# Tuning an antibody against a DUF3349 protein

The target is a DUF3349 domain-containing protein from Pseudomonadota: MGKKLSPEQNDLYKRVDEVLHYLWDPIGVSGVPEARDEYHSYLPVVFSMLIRDCPKNEISEYLVNIEVDSMGLPKNKINADSIADLLIQWKAKIFE

The starting binder is an antibody Fv, a pair of heavy and light variable domains: VH: QVQLVQSEAEVKKPGSSVKVSCKASGGDDSFYFDSWVRQAPGQGLEWMGGILLVFGRTNYAQKFQGRVTITADKSTSTAYMELSSLRSEDTAVYYCARRDLLSGSRSYDDETYWGQGTLVTVSS VL: DIQMTQSPSSLSASVGDRVTITCRASQSIIKYLNWYQQKPGKAPKLLIYAASNLASGVPSRFSGSGSGTDFTLTISSLQPEDFATYYCQQFYNLRITFGQGTKVEIK

Modelled complex:
């Protein structure tokens, strides 16, 4: 079946989970323990984009689309761009 | 090449459970999401759920939440789907499908491999 | 969950006809949309991935277009082997959904 992720891939996966939950958090659930898995249906997709070296604008577009179309919120492109940039910086840091 | 081989057809009585297996061969270490999709006679494709194999994390379609359980055994490269409280409308061909989440170079790229299907017939 | 609505549910066409099948998502899925072909007794076969890209070995008479909520599969000149059922499928997140299918029959 699928094998283990590398140590760097595992570290990145955990970091993406934390960034989505604590820093991006478009519906404001980071302080609610029962909502810890709120973004878990998107997490593997964002992780995959980072591993595949997808462009920043594709990651940001995905985040904005979740905000607007999945969650019914006003888009926050400036924040989504910042989150995508942070995720890419984390990938670069972990894989250096 | 990834090859998915499913367990043989089954005939079940209403109220019982069925567990269909999907054994993978070939392929390499990767980040797989394995789905189960069913198709009743003359009907369309219906996604039931899936499992992110590295972490054992499951996702279930709302319609099947509470009746379906998807598991995996890494040592045998086999995934399982168990559907409980069977009814006649659960008669269908059940497919496993494997998606490599790390293949390709774009966020939109997708390659999915399918098993041959397993017919489950629910009759009294 | 994201609902996928195909149109038409069935159609009859002759060899050589141009066939157009549409798929509408209940929310934007960007380009996270696949098209599958299925013949009786067989597993679905991927035709188009990411809305517009031909899968390996698929003839160029098949094409896909669209983004956001509205997507189209086109067969420019229908061939005898193209009589099948076609499904759109979103992979925007891990909660996958399919359209109800479009059966293409010989006229």
């Amino acid at each position: 079946m699928g094998k283990k992720l590398s140590p760097e891939q595992n570290d990145l996966y955990k970091r993406v989970d934390e960034v989505l939950h604590y820093l991006w958090d478009p519906i404001g659930v980071s302080g609610v323990p029962e909502a810890r898995d709120e973004y878990h249906s998107y997490l593997p997709v964002v992780f995959s984009m980072l591993i595949r070296d997808c462009p920043k604008n594709e990651i940001s577009e995905y985040l904005v689309n979740i905000e607007v179309d999945s969650m019914g919120l006003p888009k926050n492109k400036i924040n989504a761009d910042s989150i995508a940039d942070l995720l890419i910086q984390w990938k670069a840091k972990i894989f250096e | 090449q990834v090859q998915l081989v499913q367990s043989e057809a089954e005939v079940k009585k209403p109220g019982s459970s069925v567990k269909v297996s999907c054994k993978a061969s070939g392929g390499d270490d990767s980040f797989y999401f394995d789905s189960w999709v069913r198709q009743a006679p003359g009907q369309g494709l219906e996604w039931m759920g899936g499992i992110l194999l590295v972490f054992g994390r499951t996702n279930y379609a709302q319609k099947f939440q509470g009746r379906v359980t998807i598991t995996a055994d890494k040592s045998t490269s086999t995934a399982y789907m168990e559907l409980s409280s069977l009814r006649s409308e659960d008669t269908a061909v059940y497919y496993c499908a494997r998606r490599d989440l790390l293949s390709g170079s774009r966020s939109y790229d997708d390659e999915t491999y399918w098993g041959q299907g397993t017919l489950v017939t629910v009759s009294s | 969950d994201i609902q996928m609505t195909q149109s038409p549910s069935s159609l009859s066409a002759s060899v050589g006809d141009r066939v157009t099948i549409t798929c509408r998502a209940s929310q934007s899925i960007i380009k996270y949309l696949n098209w599958y072909q299925q013949k009786p007794g067989k597993a679905p076969k991927l035709l188009i991935y990411a809305a517009s890209n031909l899968a390996s070995g698929v003839p160029s008479r098949f094409s896909g277009s669209g983004s956001g909520t509205d997507f189209t599969l086109t067969i420019s000149s229908l061939q005898p082997e193209d009589f099948a059922t076609y499904y759109c499928q979103q992979f925007y997140n891990l909660r996958i959904t399919f359209g109800q299918g479009t059966k293409v029959e010989i006229k």

The site is mostly helical. The heavy chain covers the target's N-terminal loop, a hydrophobic patch formed by Leu5, Tyr13, Pro44 and Phe47, and the helix running on to Arg52. The light chain lies mainly along the helical stretch from Glu61 to Ser70.

Antibody residues carry the prefix H: or L:, target residues have none, and numbering is sequential along each chain. All structures and outcomes here are computed rather than measured, with a model's score for the interface standing in for binding. Each trial mutates the parent sequence, meaning the best design so far.

## The heavy chain around Pro44 and Ser48

What happens when H:Asp34Glu in CDR-H1 is paired with H:Leu102Tyr in CDR-H3? The variant is far inferior by the score. In the parent sequence, H:Leu102 rests against Ser48 and Ile51, while H:Asp34 has no steady contact with the target. The variant cannot be placed with confidence, so its contacts are unknown. A tyrosine ring may be too bulky for the leucine's place on the helix, but the longer acid at H:34 could also be responsible.

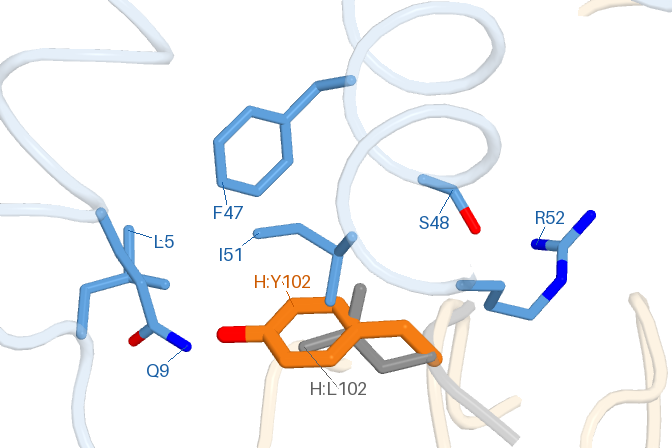
H:Leu102Tyr, with the old side chain in gray, the new one in orange, and target residues including Phe47, Ser48, Ile51 and Arg52 in blue. Each close-up shows one of several predicted models, with close polar atoms joined by dashes; the description keeps to bonds found in a majority of the models.

How does H:Leu101Met, one position earlier in CDR-H3, fare? It is far superior by the score and becomes the parent sequence. The leucine forms hydrogen bonds to Ser48 and Arg52 through its backbone. Methionine keeps both and adds packing against Pro44 and Val45, while H:Tyr32 gains contact with Met1. The longer, unbranched side chain probably reaches a nonpolar surface that leucine cannot cover.

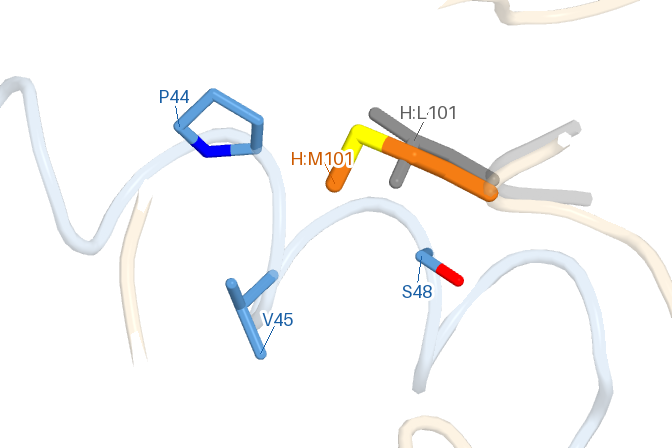
H:Leu101Met beside target Pro44, Val45 and Ser48.

What does H:Phe31Asp do in CDR-H1? By the score, it is inferior by a wide margin. The phenylalanine sits among Leu5, Tyr13, Pro44 and Phe47, and no reliable pose emerges with aspartate. The likely reason is that a small, charged side chain cannot fill this hydrophobic patch and is costly to pull out of water.

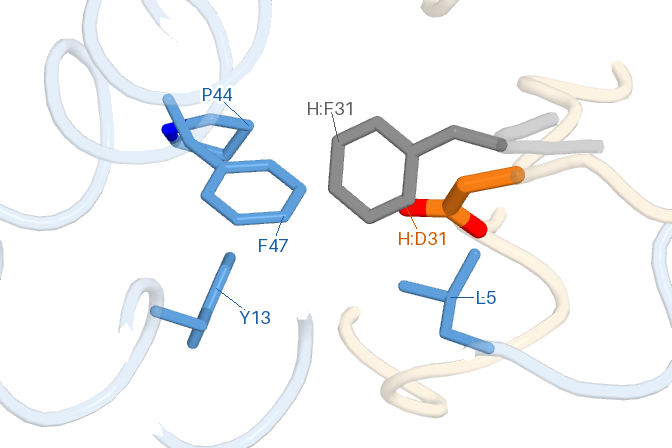
H:Phe31Asp with target Leu5, Tyr13, Pro44 and Phe47.

## The light chain loops and the target's N-terminus

Does combining H:Asp29Leu in CDR-H1 with L:Leu94Ala in CDR-L3 change the picture? The pair is far inferior by the score. H:Asp29 lies against Lys3, whereas the leucine only grazes Lys3, Lys4 and Leu5. At L:94, alanine gives up leucine's contact with Pro44 and instead touches Ser41, forming a backbone-to-backbone hydrogen bond with it.

Other contacts shift too. H:Leu52 moves from Pro44 to Tyr13 and H:Phe55 picks up Asn10, while H:Met101 loses Val45 and H:Tyr32 loses Met1. Removing an acid beside lysines and trimming the cover over Pro44 are both plausible costs, which this trial cannot separate.

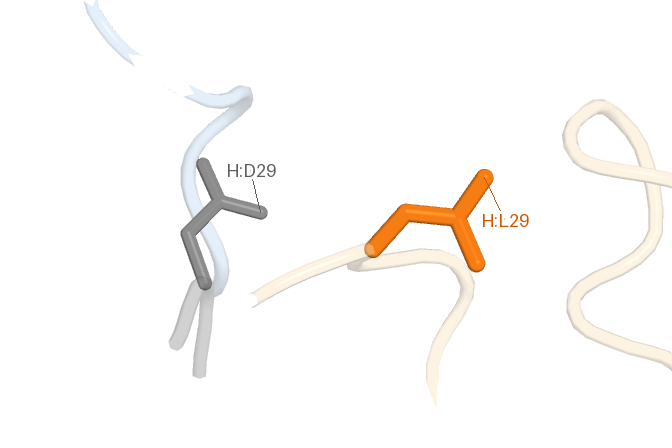
H:Asp29Leu, with the old binder laid onto the new pose and no target residue near enough to draw.

What about L:Ile29Lys in CDR-L1? This mutation is also far inferior by the score. The isoleucine only brushes Asn65, and the lysine variant has no dependable pose, so direct contacts do not explain the result. This position often points inward to support the loop, and a charge there might disturb its shape.

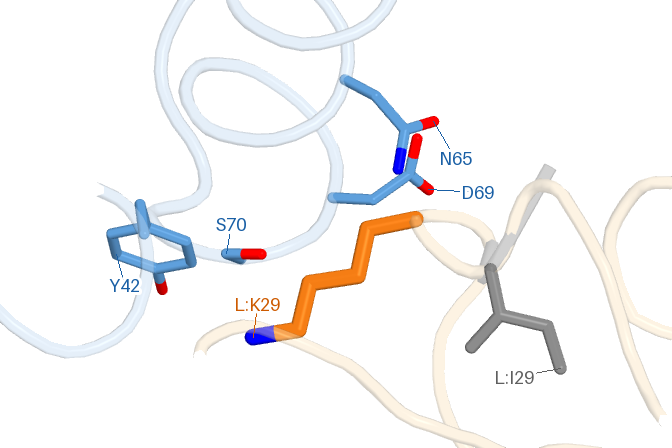
L:Ile29Lys, laid onto the earlier design's pose, near target Tyr42, Asn65, Asp69 and Ser70.

What if CDR-L1 and CDR-L3 trade residue types, through L:Ile30Tyr and L:Tyr92Ile? The score rates the result as greatly inferior. In the parent sequence, L:Ile30 fits against Glu61, Tyr62 and Asn65. L:Tyr92 leans on Tyr62 and Asn65 and makes hydrogen bonds to both, as well as to the backbone of Ile66. The variant's position on the target is uncertain. A ring at L:30 may crowd the helix, or a branched side chain at L:92 may be a poor substitute for a flat aromatic one.

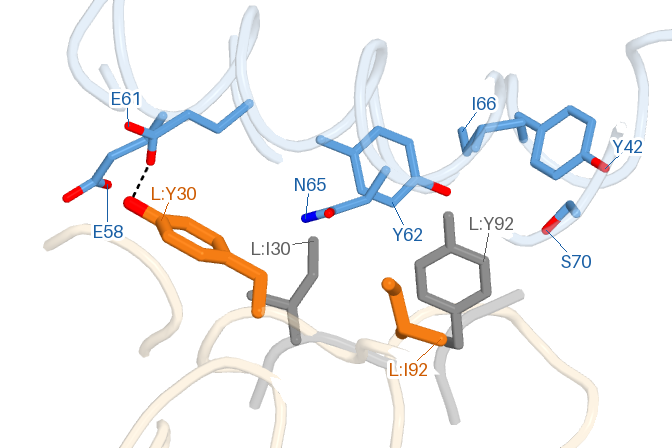
L:Tyr92Ile and L:Ile30Tyr with target residues including Tyr42, Glu61, Tyr62, Asn65 and Ile66.

## Arg52 and the helices around it

How does the design respond to H:Ser103Asp in CDR-H3? It is inferior by the score. The serine's backbone forms a hydrogen bond to Arg52, while the aspartate makes no steady contact. H:Ser107 also loses its packing against Met49 and its backbone bond to Glu58, although H:Arg57 gains packing against His40. An acid near an arginine does not guarantee a salt bridge, and here it seems to unsettle the loop.

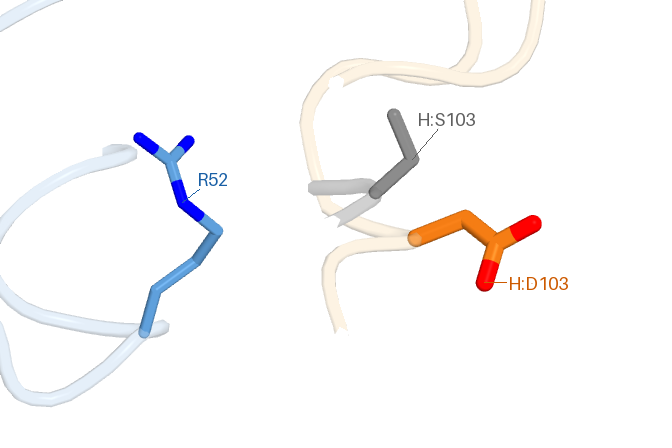
H:Ser103Asp beside target Arg52.

Where do H:Asp28His in CDR-H1 and L:Ile30Lys in CDR-L1 lead? Together they are far inferior by the score. H:Asp28 hardly reaches Met1, whereas L:Ile30 is seated against Glu61, Tyr62 and Asn65. No trustworthy pose is available to show whether lysine could pair with Glu61. Both replacements of L:Ile30 fare badly, which suggests that a compact hydrophobic residue suits the spot, though neither is tested alone.

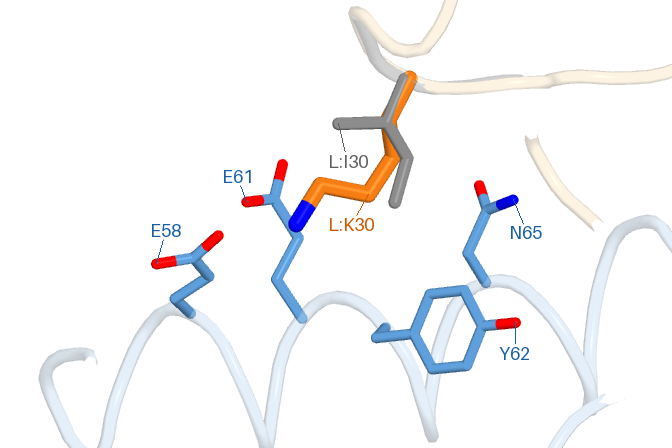
L:Ile30Lys, laid onto the earlier design's pose, with target Glu58, Glu61, Tyr62 and Asn65.

What comes of shortening side chains with H:Arg57Gly in CDR-H2 and H:Leu102Val in CDR-H3? The design is much inferior by the score. Glycine loses the arginine's hydrogen bond to His40. Valine still touches Ile51 but no longer reaches Ser48, and H:Tyr32 loses Met1. Leucine may be a better size for H:102 than either valine or tyrosine, but each comparison includes another mutation.

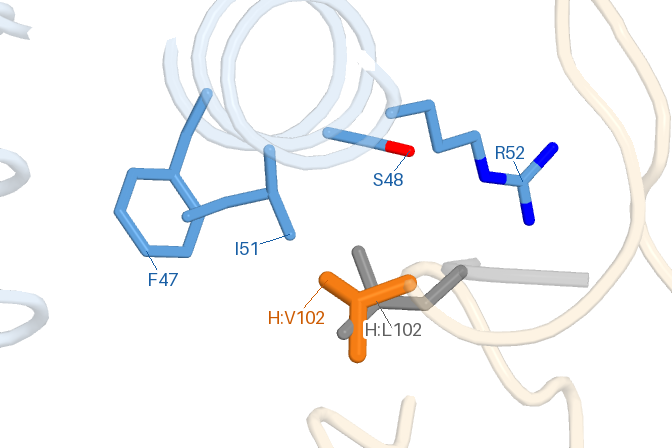
H:Leu102Val with target Phe47, Ser48, Ile51 and Arg52.

And if CDR-H3 takes both H:Met101Leu and H:Arg106Leu? By the score, this variant is far inferior. In the parent sequence, H:Met101 covers Pro44 and Val45, and H:Arg106 lies against Glu58 while its backbone bonds to Arg52. The new contacts cannot be assigned with confidence. Undoing the earlier methionine gain probably accounts for some of the drop, leaving the effect of leucine at H:106 unclear.

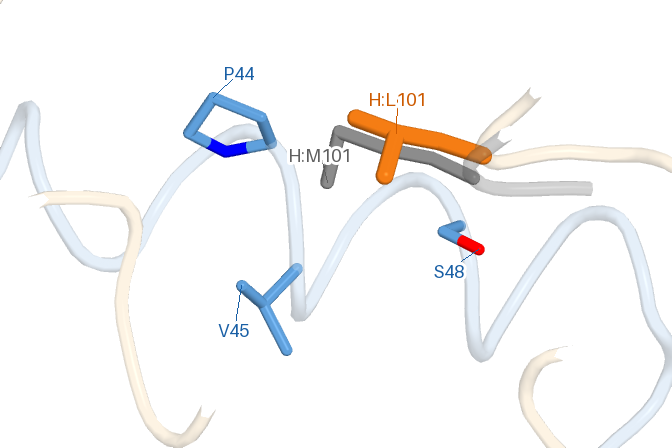
H:Met101Leu next to target Pro44, Val45 and Ser48.

What is the effect of H:Tyr32His in CDR-H1 together with H:Asp110Gly in CDR-H3? The combination is inferior by the score. The tyrosine touches Met1 and Gly2, and the aspartate forms a salt bridge with Arg52. Neither replacement holds a steady contact. In addition, H:Val54 loses Leu5 and L:Gln27 stops packing against Ser70. The missing salt bridge is a plausible cause, though it is not isolated here.

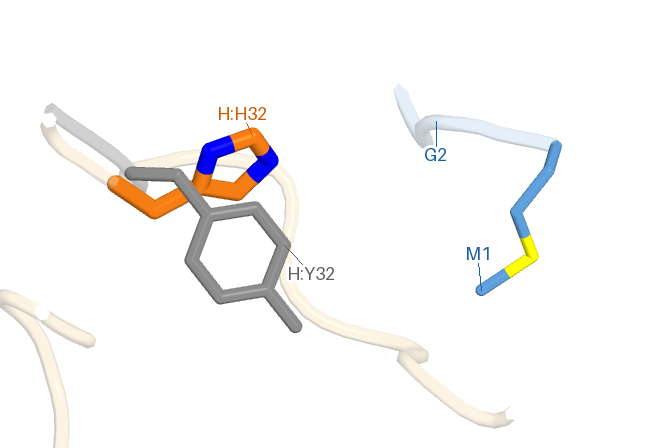
H:Tyr32His near target Met1 and Gly2.

## Around Tyr42, Val45 and Tyr62

How do H:Arg106Ser in CDR-H3 and L:Tyr92Phe in CDR-L3 perform? The pair is superior by the score, and both join H:Met101 in the parent sequence. Serine gives up the arginine's contact with Glu58 but keeps the backbone hydrogen bond to Arg52.

Phenylalanine loses the tyrosine's hydrogen bonds to Asn65 and Ile66. It retains the backbone bond to Tyr62, and its packing now takes in Tyr42 and Ile66 as well as Tyr62 and Asn65. Nearby, L:Tyr32 loses Val45. The ring at L:92 appears to matter more than its hydroxyl, although either mutation could supply the gain.

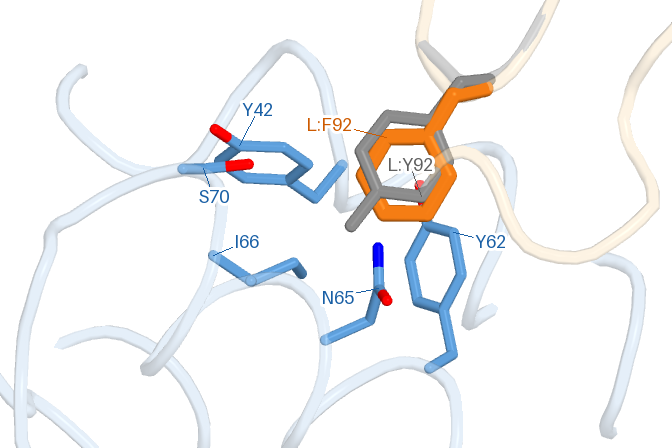
L:Tyr92Phe among target Tyr42, Tyr62, Asn65, Ile66 and Ser70.

What follows from H:Arg99Met at the base of CDR-H3? It proves far inferior by the score. The arginine only skims Val45, and methionine has no steady contact. The larger changes are elsewhere: H:Met101 and H:Ser103 both lose their backbone bonds to Arg52, and H:Tyr32 loses Gly2. New contacts from H:Ser77 to Met1 and from H:Leu102 to Phe47 evidently do not compensate. H:Arg99 may hold the loop in a shape that presents its backbone to Arg52.

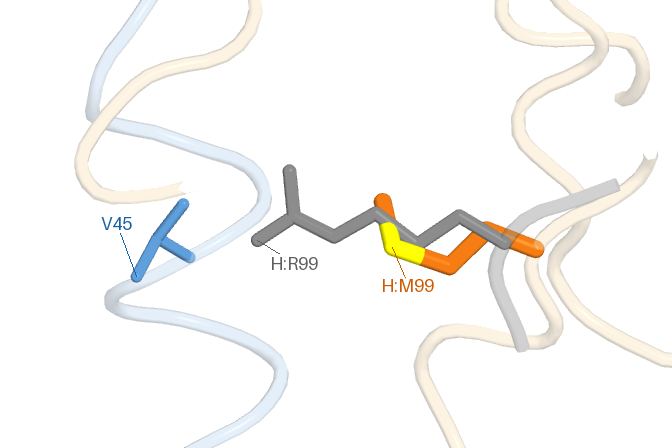
H:Arg99Met with target Val45.

How does L:Tyr32Ser in CDR-L1 compare with the parent sequence? The score finds it inferior by a large margin. The tyrosine rests against Tyr62, while serine makes no lasting contact. On the other chain, H:Ser107 loses its hydrogen bonds to Glu58 and H:Tyr108 stops packing against that residue. This suggests that the ring both meets the target and braces CDR-H3.

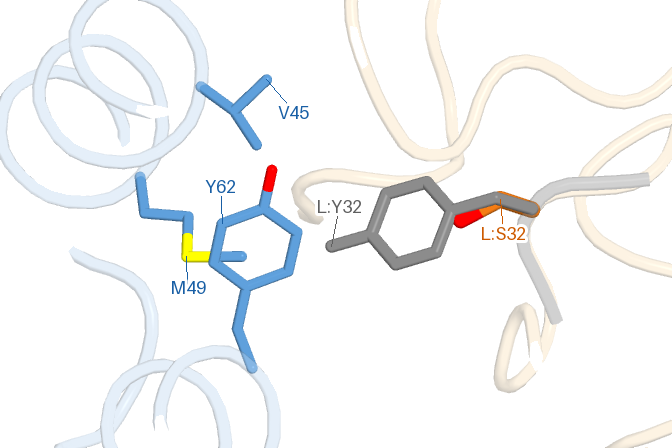
L:Tyr32Ser with target Val45, Met49 and Tyr62.

What do H:Tyr32Thr in CDR-H1 and L:Asn93Ser in CDR-L3 do together? They are superior by the score, and both are kept. Threonine drops the tyrosine's contacts with Met1 and Gly2, while neighboring H:Ser30 gains contacts with Lys3 and Lys4. H:Leu52 loses Pro44. At L:93, serine touches Ser41 and Tyr42, just as asparagine does.

CDR-H1 may settle more comfortably against the N-terminal loop, but neither mutation can be credited alone. Since the tyrosine can be spared here, the earlier setback with H:Tyr32His may owe more to its partner, H:Asp110Gly.

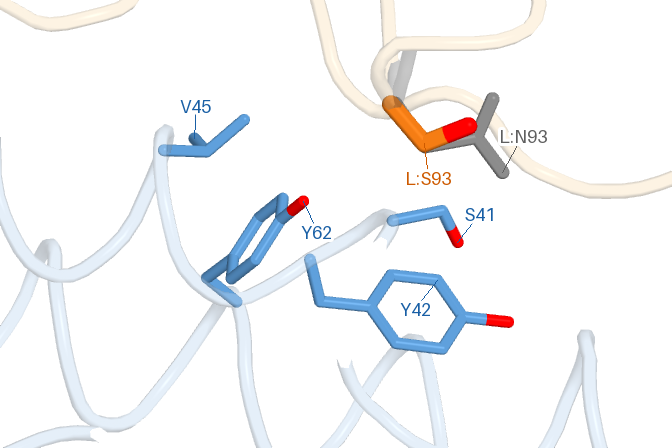
L:Asn93Ser with target Ser41, Tyr42, Val45 and Tyr62.

## The whole interface

The best design carries H:Tyr32Thr, H:Leu101Met, H:Arg106Ser, L:Tyr92Phe and L:Asn93Ser. It is far superior to the starting antibody by the score, and its interface is predicted with confidence.

Its sequence is: VH: QVQLVQSEAEVKKPGSSVKVSCKASGGDDSFTFDSWVRQAPGQGLEWMGGILLVFGRTNYAQKFQGRVTITADKSTSTAYMELSSLRSEDTAVYYCARRDMLSGSSSYDDETYWGQGTLVTVSS VL: DIQMTQSPSSLSASVGDRVTITCRASQSIIKYLNWYQQKPGKAPKLLIYAASNLASGVPSRFSGSGSGTDFTLTISSLQPEDFATYYCQQFFSLRITFGQGTKVEIK

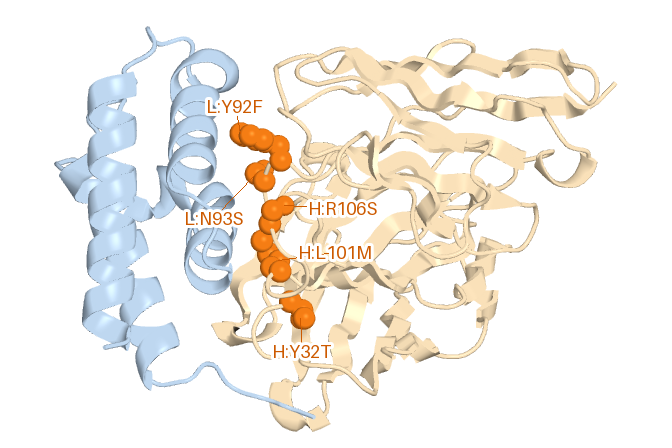
The final complex, with the target in pale blue, the antibody in pale orange, and side chains that differ from the start as orange spheres.

The predictions favor hydrophobic cover for the patch around Pro44. That means an aromatic ring at H:31, with H:Val54 and H:Phe55 alongside on Leu5, and a flexible methionine at H:101 reaching Pro44 and Val45. Leucine appears to suit H:102, though that evidence comes from paired mutations.

At Arg52, they favor a CDR-H3 that offers backbone hydrogen bonds from H:101, H:103 and H:106, plus an acid at H:110. Serine serves at H:103 and H:106, and at H:107, where it bonds to Glu58. H:Arg99 seems to support this arrangement despite having little contact of its own.

Along the Tyr62 helix, the preferred light chain has aromatic rings at L:32 and L:92, with no need for a hydroxyl on the latter. It also keeps isoleucine at L:30 and, over Pro44, leucine at L:94.

The changes to avoid, by these predictions, are a charge in place of the hydrophobic residues at H:31 or L:29, an acid at H:103, and the removal of side chains that appear to hold CDR-H3 against Arg52 and Glu58.